# Mutating a helical minibinder against a BON domain-containing protein

The target was a BON domain-containing protein from Betaproteobacteria, possibly just one domain of the full protein. The site ran along a helical stretch and into the loop beyond it, a surface of alanines and larger hydrophobic residues interspersed with charges.

Target sequence: MENRIDGVGESLDARIDAAGDKLDQAQAGMSQAMDDTAITAKVKARFAESPAVSALAVGVETTNGVVTLTGTVENESARMAAESIARSVSEVQDVQNGIVVES

The starting binder had 88 residues and contacted the site through two helices.

Starting sequence: DEEQERRIELLESAEDELDNYIAQKQAYLEFLEALLVVAKARWKANPNDDNFNRFIKVKKHFRAAKKQYRRIKRLRRRIRRLRRRIRR

Structure prediction before any mutation:
Amino acid sequence: MENRIDGVGESLDARIDAAGDKLDQAQAGMSQAMDDTAITAKVKARFAESPAVSALAVGVETTNGVVTLTGTVENESARMAAESIARSVSEVQDVQNGIVVES
Amino acid sequence: DEEQERRIELLESAEDELDNYIAQKQAYLEFLEALLVVAKARWKANPNDDNFNRFIKVKKHFRAAKKQYRRIKRLRRRIRRLRRRIRR
């Protein structure tokens, strides 16, 4: 008597299967995006804890585990300290140090 | 002073980024939870290998996403505590 099964059942199966394939791809992309967001936040937190770099106007961005540092500092020692702190975050794959020294 | 204010701004920036991500992950978890309910009901109504495998696949993704969500919330909480400590 009820004819709800044919159209609804097939639609649900197709949605679950399509979601399953997209979930595998989304999981990989979301894992990387979450890692990048967490890496940026951890680097910023470590900068805030470090007297050597905490006063510096240094920008931090992370893409695919690669941290890019930007900004201007007064000496090479400060530039290298910022890079060293960024590399101390265990999930960091590499650091691209775009900080400019301007004394 | 200016140095402490820069420290606080840096931590607030980190918290804002995490808040945005937490909101996105919360929405993803709600989607996965709804999908898990559907997949489980489908398997119970027709217990075959295909329906079981679909249910397990969604369950695996839900568990992984929930673990990631918990880790991000812990990080957010640590950063907030640090910001409060620096202000004092």

All structures and outcomes here came from model predictions, and none from experiment. Each design was compared with the baseline, meaning the best design up to that point. Mutated residues always belong to the binder.

## Ile79 to Phe

Changing Ile79 to Phe, in the second helix, was predicted to be damaging. Both side chains rested against the target's Ala41 and Ala45, and binder Tyr28 even gained a contact with target Ala26. The contacts did not explain the loss, though a rigid ring may fit this alanine surface less well.

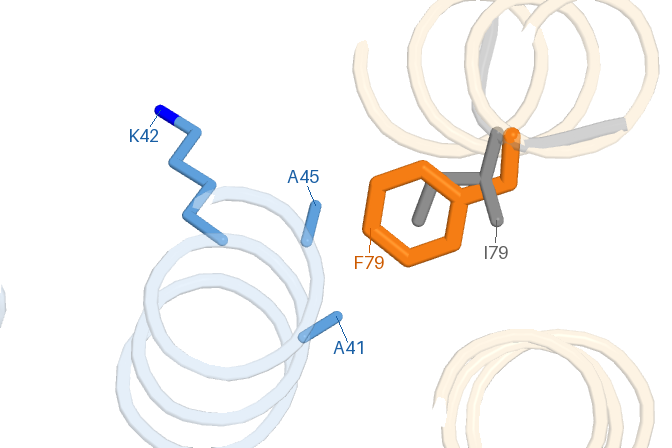
Ile79 to Phe beside target Ala41, Lys42 and Ala45, with the old side chain gray, the new one orange and target residues blue. Each close-up shows one of several predicted models, with close polar atoms joined by dashes; the discussion ignores those that don't recur across predictions.

## Arg7 to His and Leu10 to Phe

Predicted affinity decreased sharply with Arg7 to His and Leu10 to Phe, both in the first helix. Arg7 had hydrogen-bonded to the backbone of target Ala48 and touched Ser54, while Leu10 had nestled among the target's Lys44, Phe47 and Ala48. The mutant could not be placed reliably, so its contacts and the share of each mutation remained unknown.

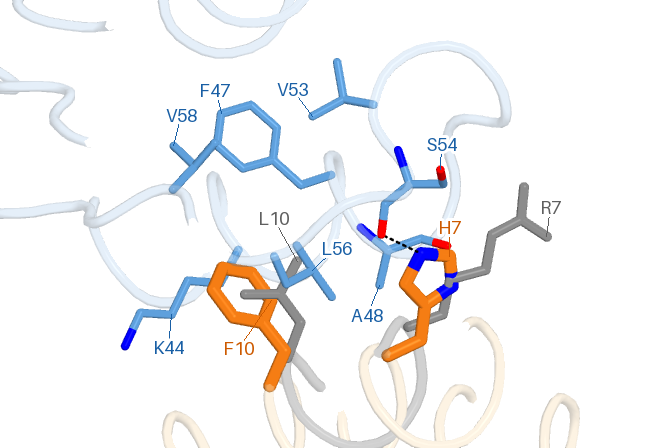
Arg7 to His and Leu10 to Phe near target Lys44, Phe47, Ala48 and Ser54.

## Arg7 to Asn and Glu17 to His

Pairing Arg7 to Asn with Glu17 to His was predicted to be severely damaging. The mutations replaced the arginine that reached the backbone of target Ala48 and the glutamate that formed a salt bridge with target Lys44. No trustworthy binding arrangement emerged, and either loss could have been responsible.

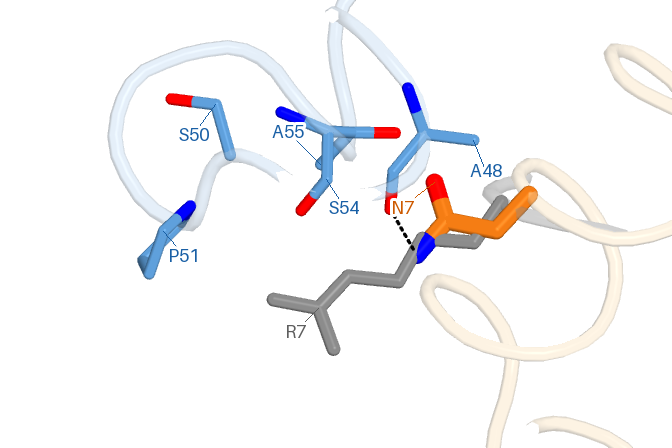
Arg7 to Asn near target Ala48, Ser54 and Ala55.

## Arg42 to Asn and Ile72 to Tyr

Arg42 to Asn with Ile72 to Tyr decreased predicted affinity. Position 42, in the first helix, only grazed target Asp13 before and after. In the second helix, Tyr72 kept isoleucine's contact with target Met34 and added Ala38, but binder Gln68 lost Met34 and binder Ile79 lost target Ala41. The ring may have disturbed its neighbors, although it was not tested alone.

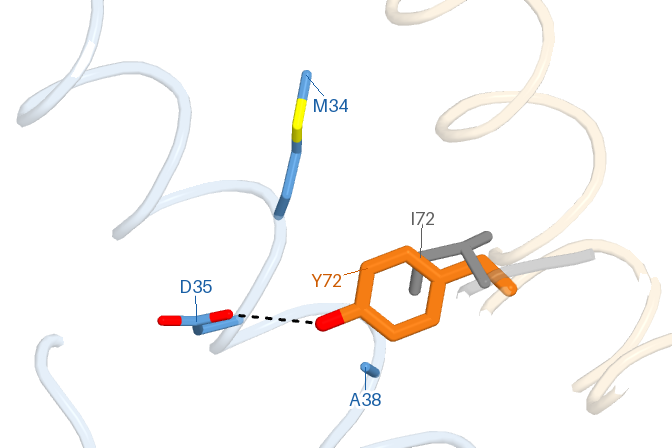
Ile72 to Tyr beside target Met34, Asp35 and Ala38.

## Arg7 to Trp

On its own, Arg7 to Trp caused a large decrease in predicted affinity. The indole spread over the target's Phe47, Ala48, Val53, Ser54 and Ala55, but the hydrogen bond to the Ala48 backbone disappeared. Binder Glu3 also lost target Ser54 and Ala55, and binder Leu10 lost Ala48. Together with the His and Asn designs, this suggested that arginine's long, flexible hydrogen-bond donor mattered more than extra surface.

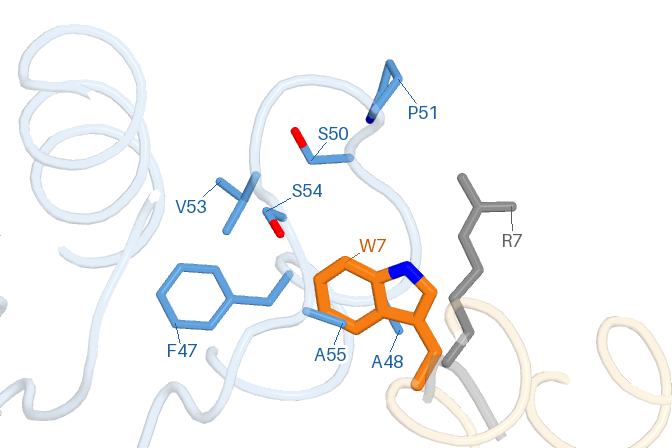
Arg7 to Trp among target Phe47, Ala48, Val53, Ser54 and Ala55.

## Val38 to Trp

Val38 to Trp was predicted to be tolerated. Both residues touched target Leu12 from the first helix, while binder Ile79 lost its contact with target Ala45. The much larger side chain found no new partner, as might be expected at an open edge of the interface.

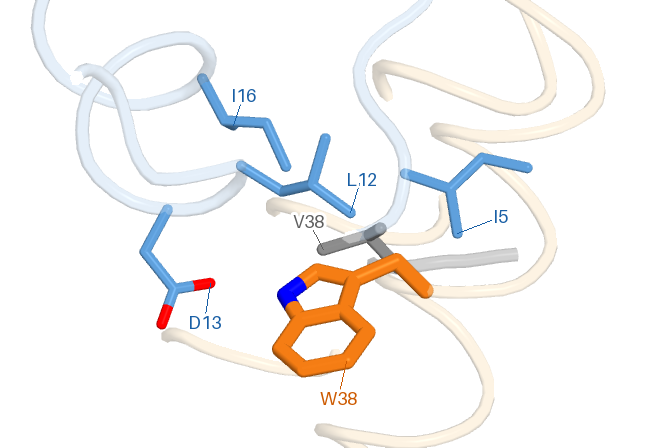
Val38 to Trp near target Leu12 and Ile16.

## His61 to Thr

Predicted affinity hardly moved with His61 to Thr. From the second helix, histidine had lain against target Leu23, Asp24 and Gln27, hydrogen-bonding to the latter two. Threonine kept only the packing with Leu23 and Gln27. Those hydrogen bonds apparently added little, perhaps because water could replace them.

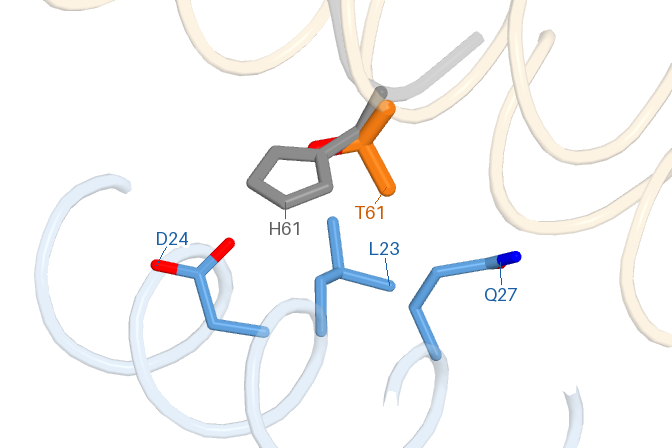
His61 to Thr facing target Leu23, Asp24 and Gln27.

## Arg42 to Lys and Arg54 to Gln

Arg42 to Lys and Arg54 to Gln together left predicted affinity about level. In the second helix, Gln54 stayed against target Ile16 and replaced arginine's salt bridge to target Asp17 with a hydrogen bond. Lys42 made firmer contact with target Asp13 and formed its own bridge to Asp17, so one change may have offset the other.

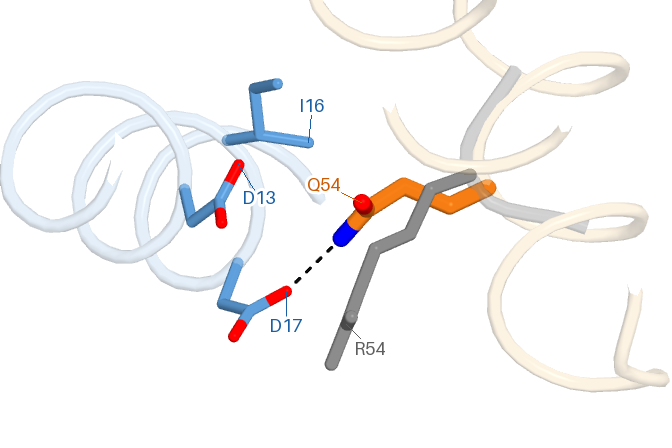
Arg54 to Gln beside target Asp13, Ile16 and Asp17.

## Leu75 to Tyr and Leu82 to Lys

The combination of Leu75 to Tyr and Leu82 to Lys, in the second helix, was predicted to be damaging. Tyr75 kept leucine's contact with target Lys42 but lost Ala38, while Lys82 stayed against target Glu49 and added a salt bridge. Binder Leu10 and Ala14 both lost target Lys44. The new charge pair seemingly could not make up for poorer packing, though neither mutation was isolated.

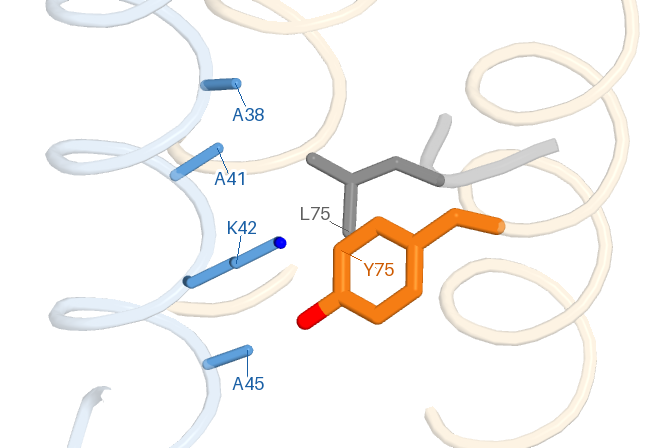
Leu75 to Tyr near target Ala38, Ala41, Lys42 and Ala45.

## Leu10 to Trp and Arg42 to Tyr

Leu10 to Trp with Arg42 to Tyr was predicted to be tolerated. Trp10 retained the target's Lys44, Phe47 and Ala48 and reached Val58. Tyr42 settled against target Leu12 and Ile16, where arginine had only skimmed Asp13. These gains may have been balanced by binder Glu3 losing target Ala55 and binder Leu35 losing Ile16. Since tryptophan fitted, bulk alone seemed a poor explanation for the earlier Phe10 result.

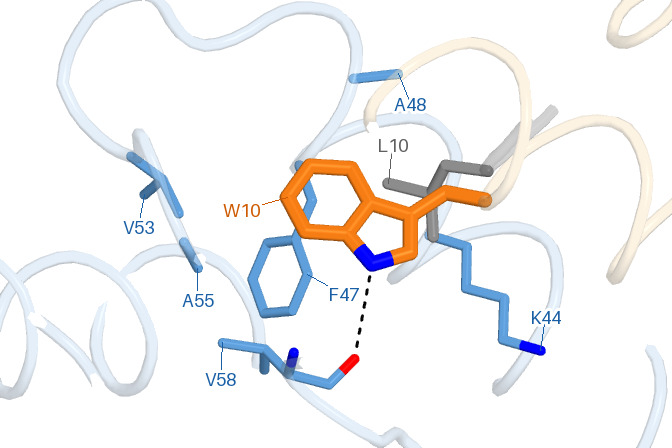
Leu10 to Trp among target Lys44, Phe47, Ala48 and Val58.

## Gln68 to Arg

Gln68 to Arg made no real difference to predicted affinity. The longer side chain preserved the second helix's contact with target Met34 and added packing and a hydrogen bond with target Ser31. That bond may have been worth little more than the cost of immobilizing a flexible arginine.

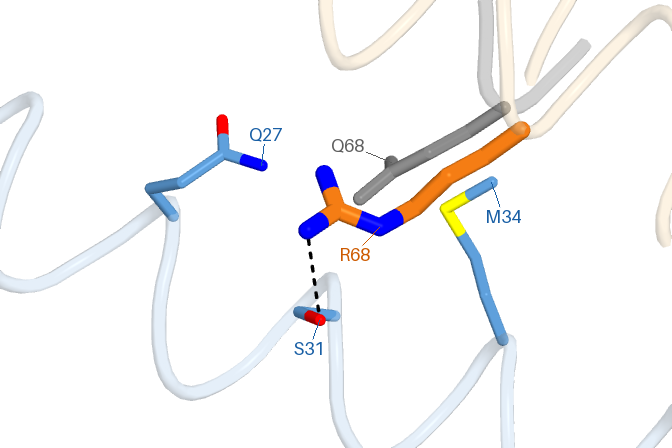
Gln68 to Arg near target Gln27, Ser31 and Met34.

## Arg54 to Phe

Predicted affinity increased with Arg54 to Phe. The salt bridge to target Asp17 was lost, but the ring kept target Ile16 and extended over Gly20. Glycine leaves the helix backbone exposed, which plausibly suited a flat aromatic face. Binder Arg42 also gained a contact with Ile16 and a hydrogen bond to the backbone of target Asp13, while binder Leu35 lost Ile16. This design became the baseline.

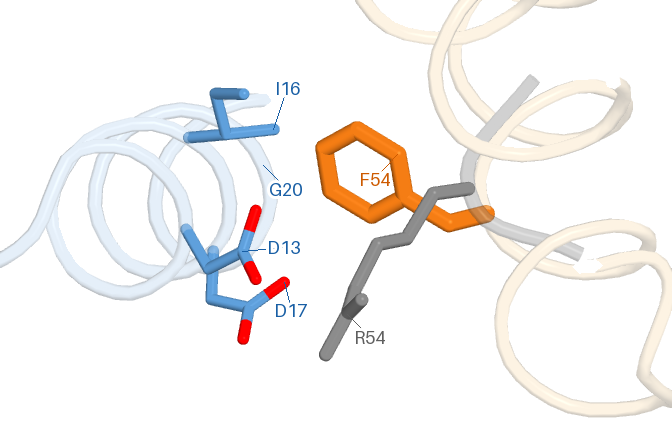
Arg54 to Phe beside target Ile16, Asp17 and Gly20.

## Tyr28 to His

On the Phe54 baseline, Tyr28 to His was predicted to be tolerated. The smaller ring reproduced tyrosine's hydrogen bond to target Gln27 and its contact with Met30, and binder Phe31 picked up target Ala19. Either polar aromatic seemed adequate at this first-helix position, and Tyr28 was retained.

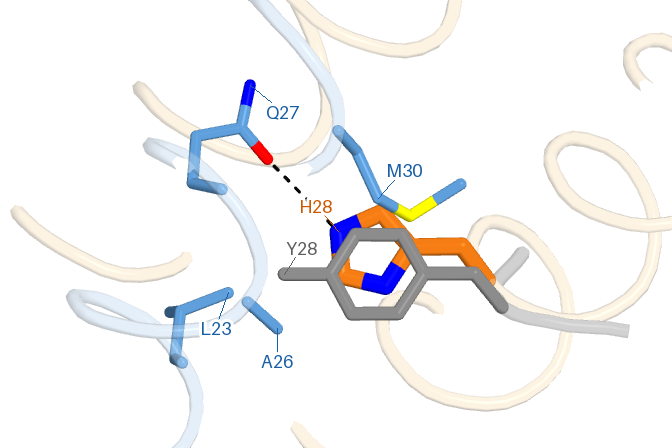
Tyr28 to His near target Gln27 and Met30.

## Lys57 to His and Ala64 to His

Introducing Lys57 to His and Ala64 to His in the second helix left predicted affinity essentially unchanged. His57 maintained lysine's hydrogen bond to the backbone of target Gly20. His64 leaned on target Gln27, which alanine had scarcely reached, and bonded to target Ser31. Binder Tyr28 lost its bond to Gln27, so the polar contacts may simply have been traded.

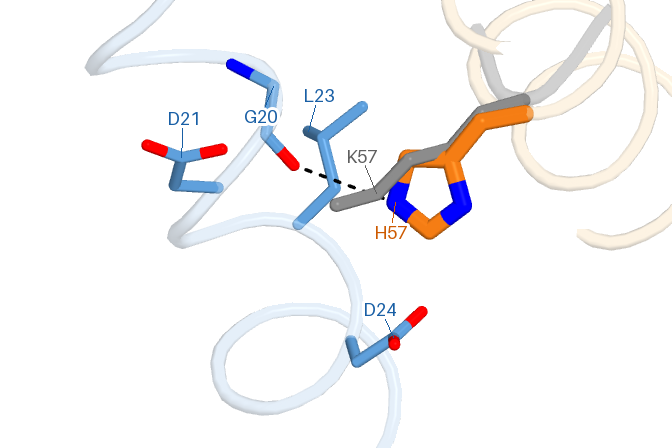
Lys57 to His near target Gly20, Asp21, Leu23 and Asp24.

## Lys25 to Gln

Lys25 to Gln, in the first helix, was predicted to be advantageous. Both residues touched target Met30, and the contact changes lay elsewhere: binder Tyr21 gained Met30, binder Leu35 gained target Leu23, and binder Gln68 hydrogen-bonded to target Gln27. A neutral amide may have been easier to seat beside methionine than a charged amine. Gln25 joined Phe54 in the baseline.

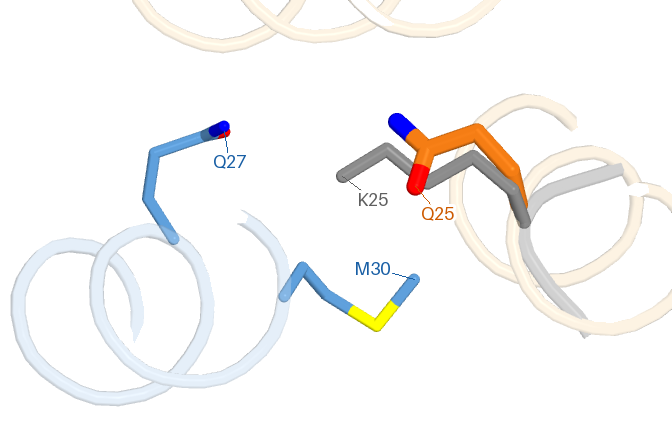
Lys25 to Gln beside target Gln27 and Met30.

## Tyr21 to Gln and Asp50 to Ala

Tyr21 to Gln with Asp50 to Ala increased predicted affinity. Tyrosine had touched the target's Met30, Ala33 and Met34 and bonded to the Met30 backbone. Gln21 kept Ala33 and Met34 and hydrogen-bonded to target Thr37, while binder Gln25 took over the Met30 backbone bond and reached Met34. Binder Gln68 and Ile79 shed some contacts.

The two glutamines appeared to complement each other along the first helix. Position 50 had no lasting target contact in either form, but alanine could have helped by stabilizing the second helix, so the credit could not be divided. Both mutations entered the baseline.

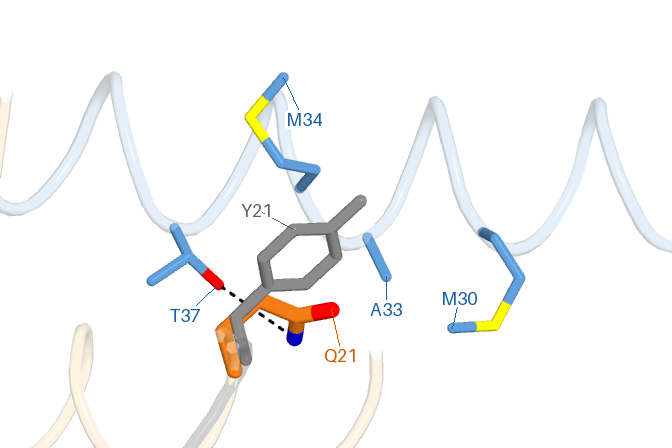
Tyr21 to Gln among target Met30, Ala33, Met34 and Thr37.

## Gln21 to Phe and Ile72 to Phe

Predicted affinity decreased steeply with Gln21 to Phe and Ile72 to Phe. Phe21 touched the same target residues as glutamine but could not hydrogen-bond to Thr37, and binder Gln25 lost its hold on target Met30. Phe72 extended from target Met34 onto Thr37 and Ala38, while binder Leu18 lost Thr37. The rings may have crowded the same patch, although their separate effects were unknown.

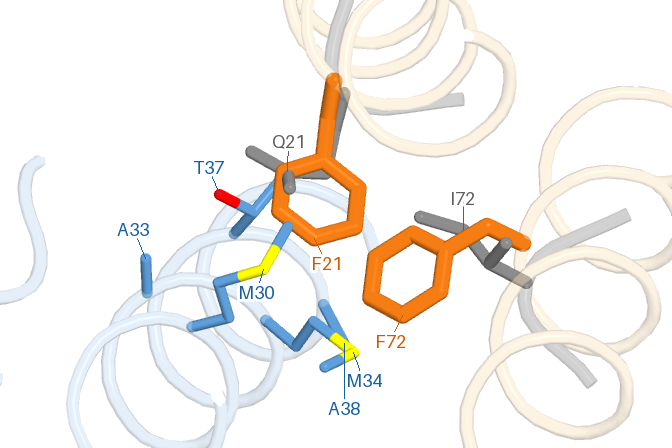
Gln21 to Phe and Ile72 to Phe around target Met30, Met34, Thr37 and Ala38.

## Val38 to His

Val38 to His was predicted to be tolerated. In this baseline valine touched target Ile16, as did histidine, while binder Leu35 lost target Ala19. Like the earlier tryptophan, this suggested a permissive position, and Val38 stayed.

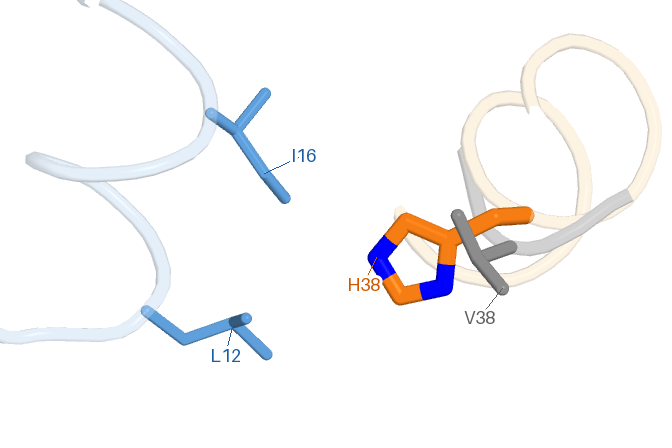
Val38 to His near target Leu12 and Ile16.

## The resulting design and what the target wants

The best design carried Tyr21 to Gln, Lys25 to Gln, Asp50 to Ala and Arg54 to Phe. Its predicted affinity was far higher than that of the starting binder, and its interface was modelled with confidence.

Final sequence: DEEQERRIELLESAEDELDNQIAQQQAYLEFLEALLVVAKARWKANPNDANFNFFIKVKKHFRAAKKQYRRIKRLRRRIRRLRRRIRR

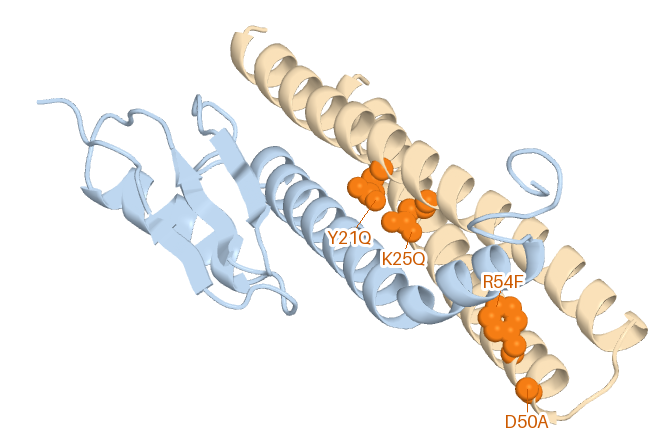
The final complex, with the target pale blue, the binder pale orange and the side chains that differ from the start as orange spheres.

At the loop end of the site, the predictions favored keeping binder Arg7 bonded to the backbone of target Ala48, with a hydrophobic residue at binder position 10 against target Phe47. Binder Glu17 paired with target Lys44, though its importance was never tested alone. In the middle, they favored neutral hydrogen-bonding side chains at binder positions 21 and 25, facing the target's Met30, Met34 and Thr37. Over target Ile16 and Gly20, they preferred a flat hydrophobic ring at binder position 54 to a salt bridge.

Binder positions 28, 38, 57, 61, 64 and 68 accepted the substitutions tried, with no predicted gain. The predictions argued against replacing Arg7, and against aromatics in place of binder Ile72, Leu75 and Ile79, although only position 79 of those three was tested alone. Along the target's Met34 and alanine-rich face, they favored aliphatic side chains that left neighboring contacts intact.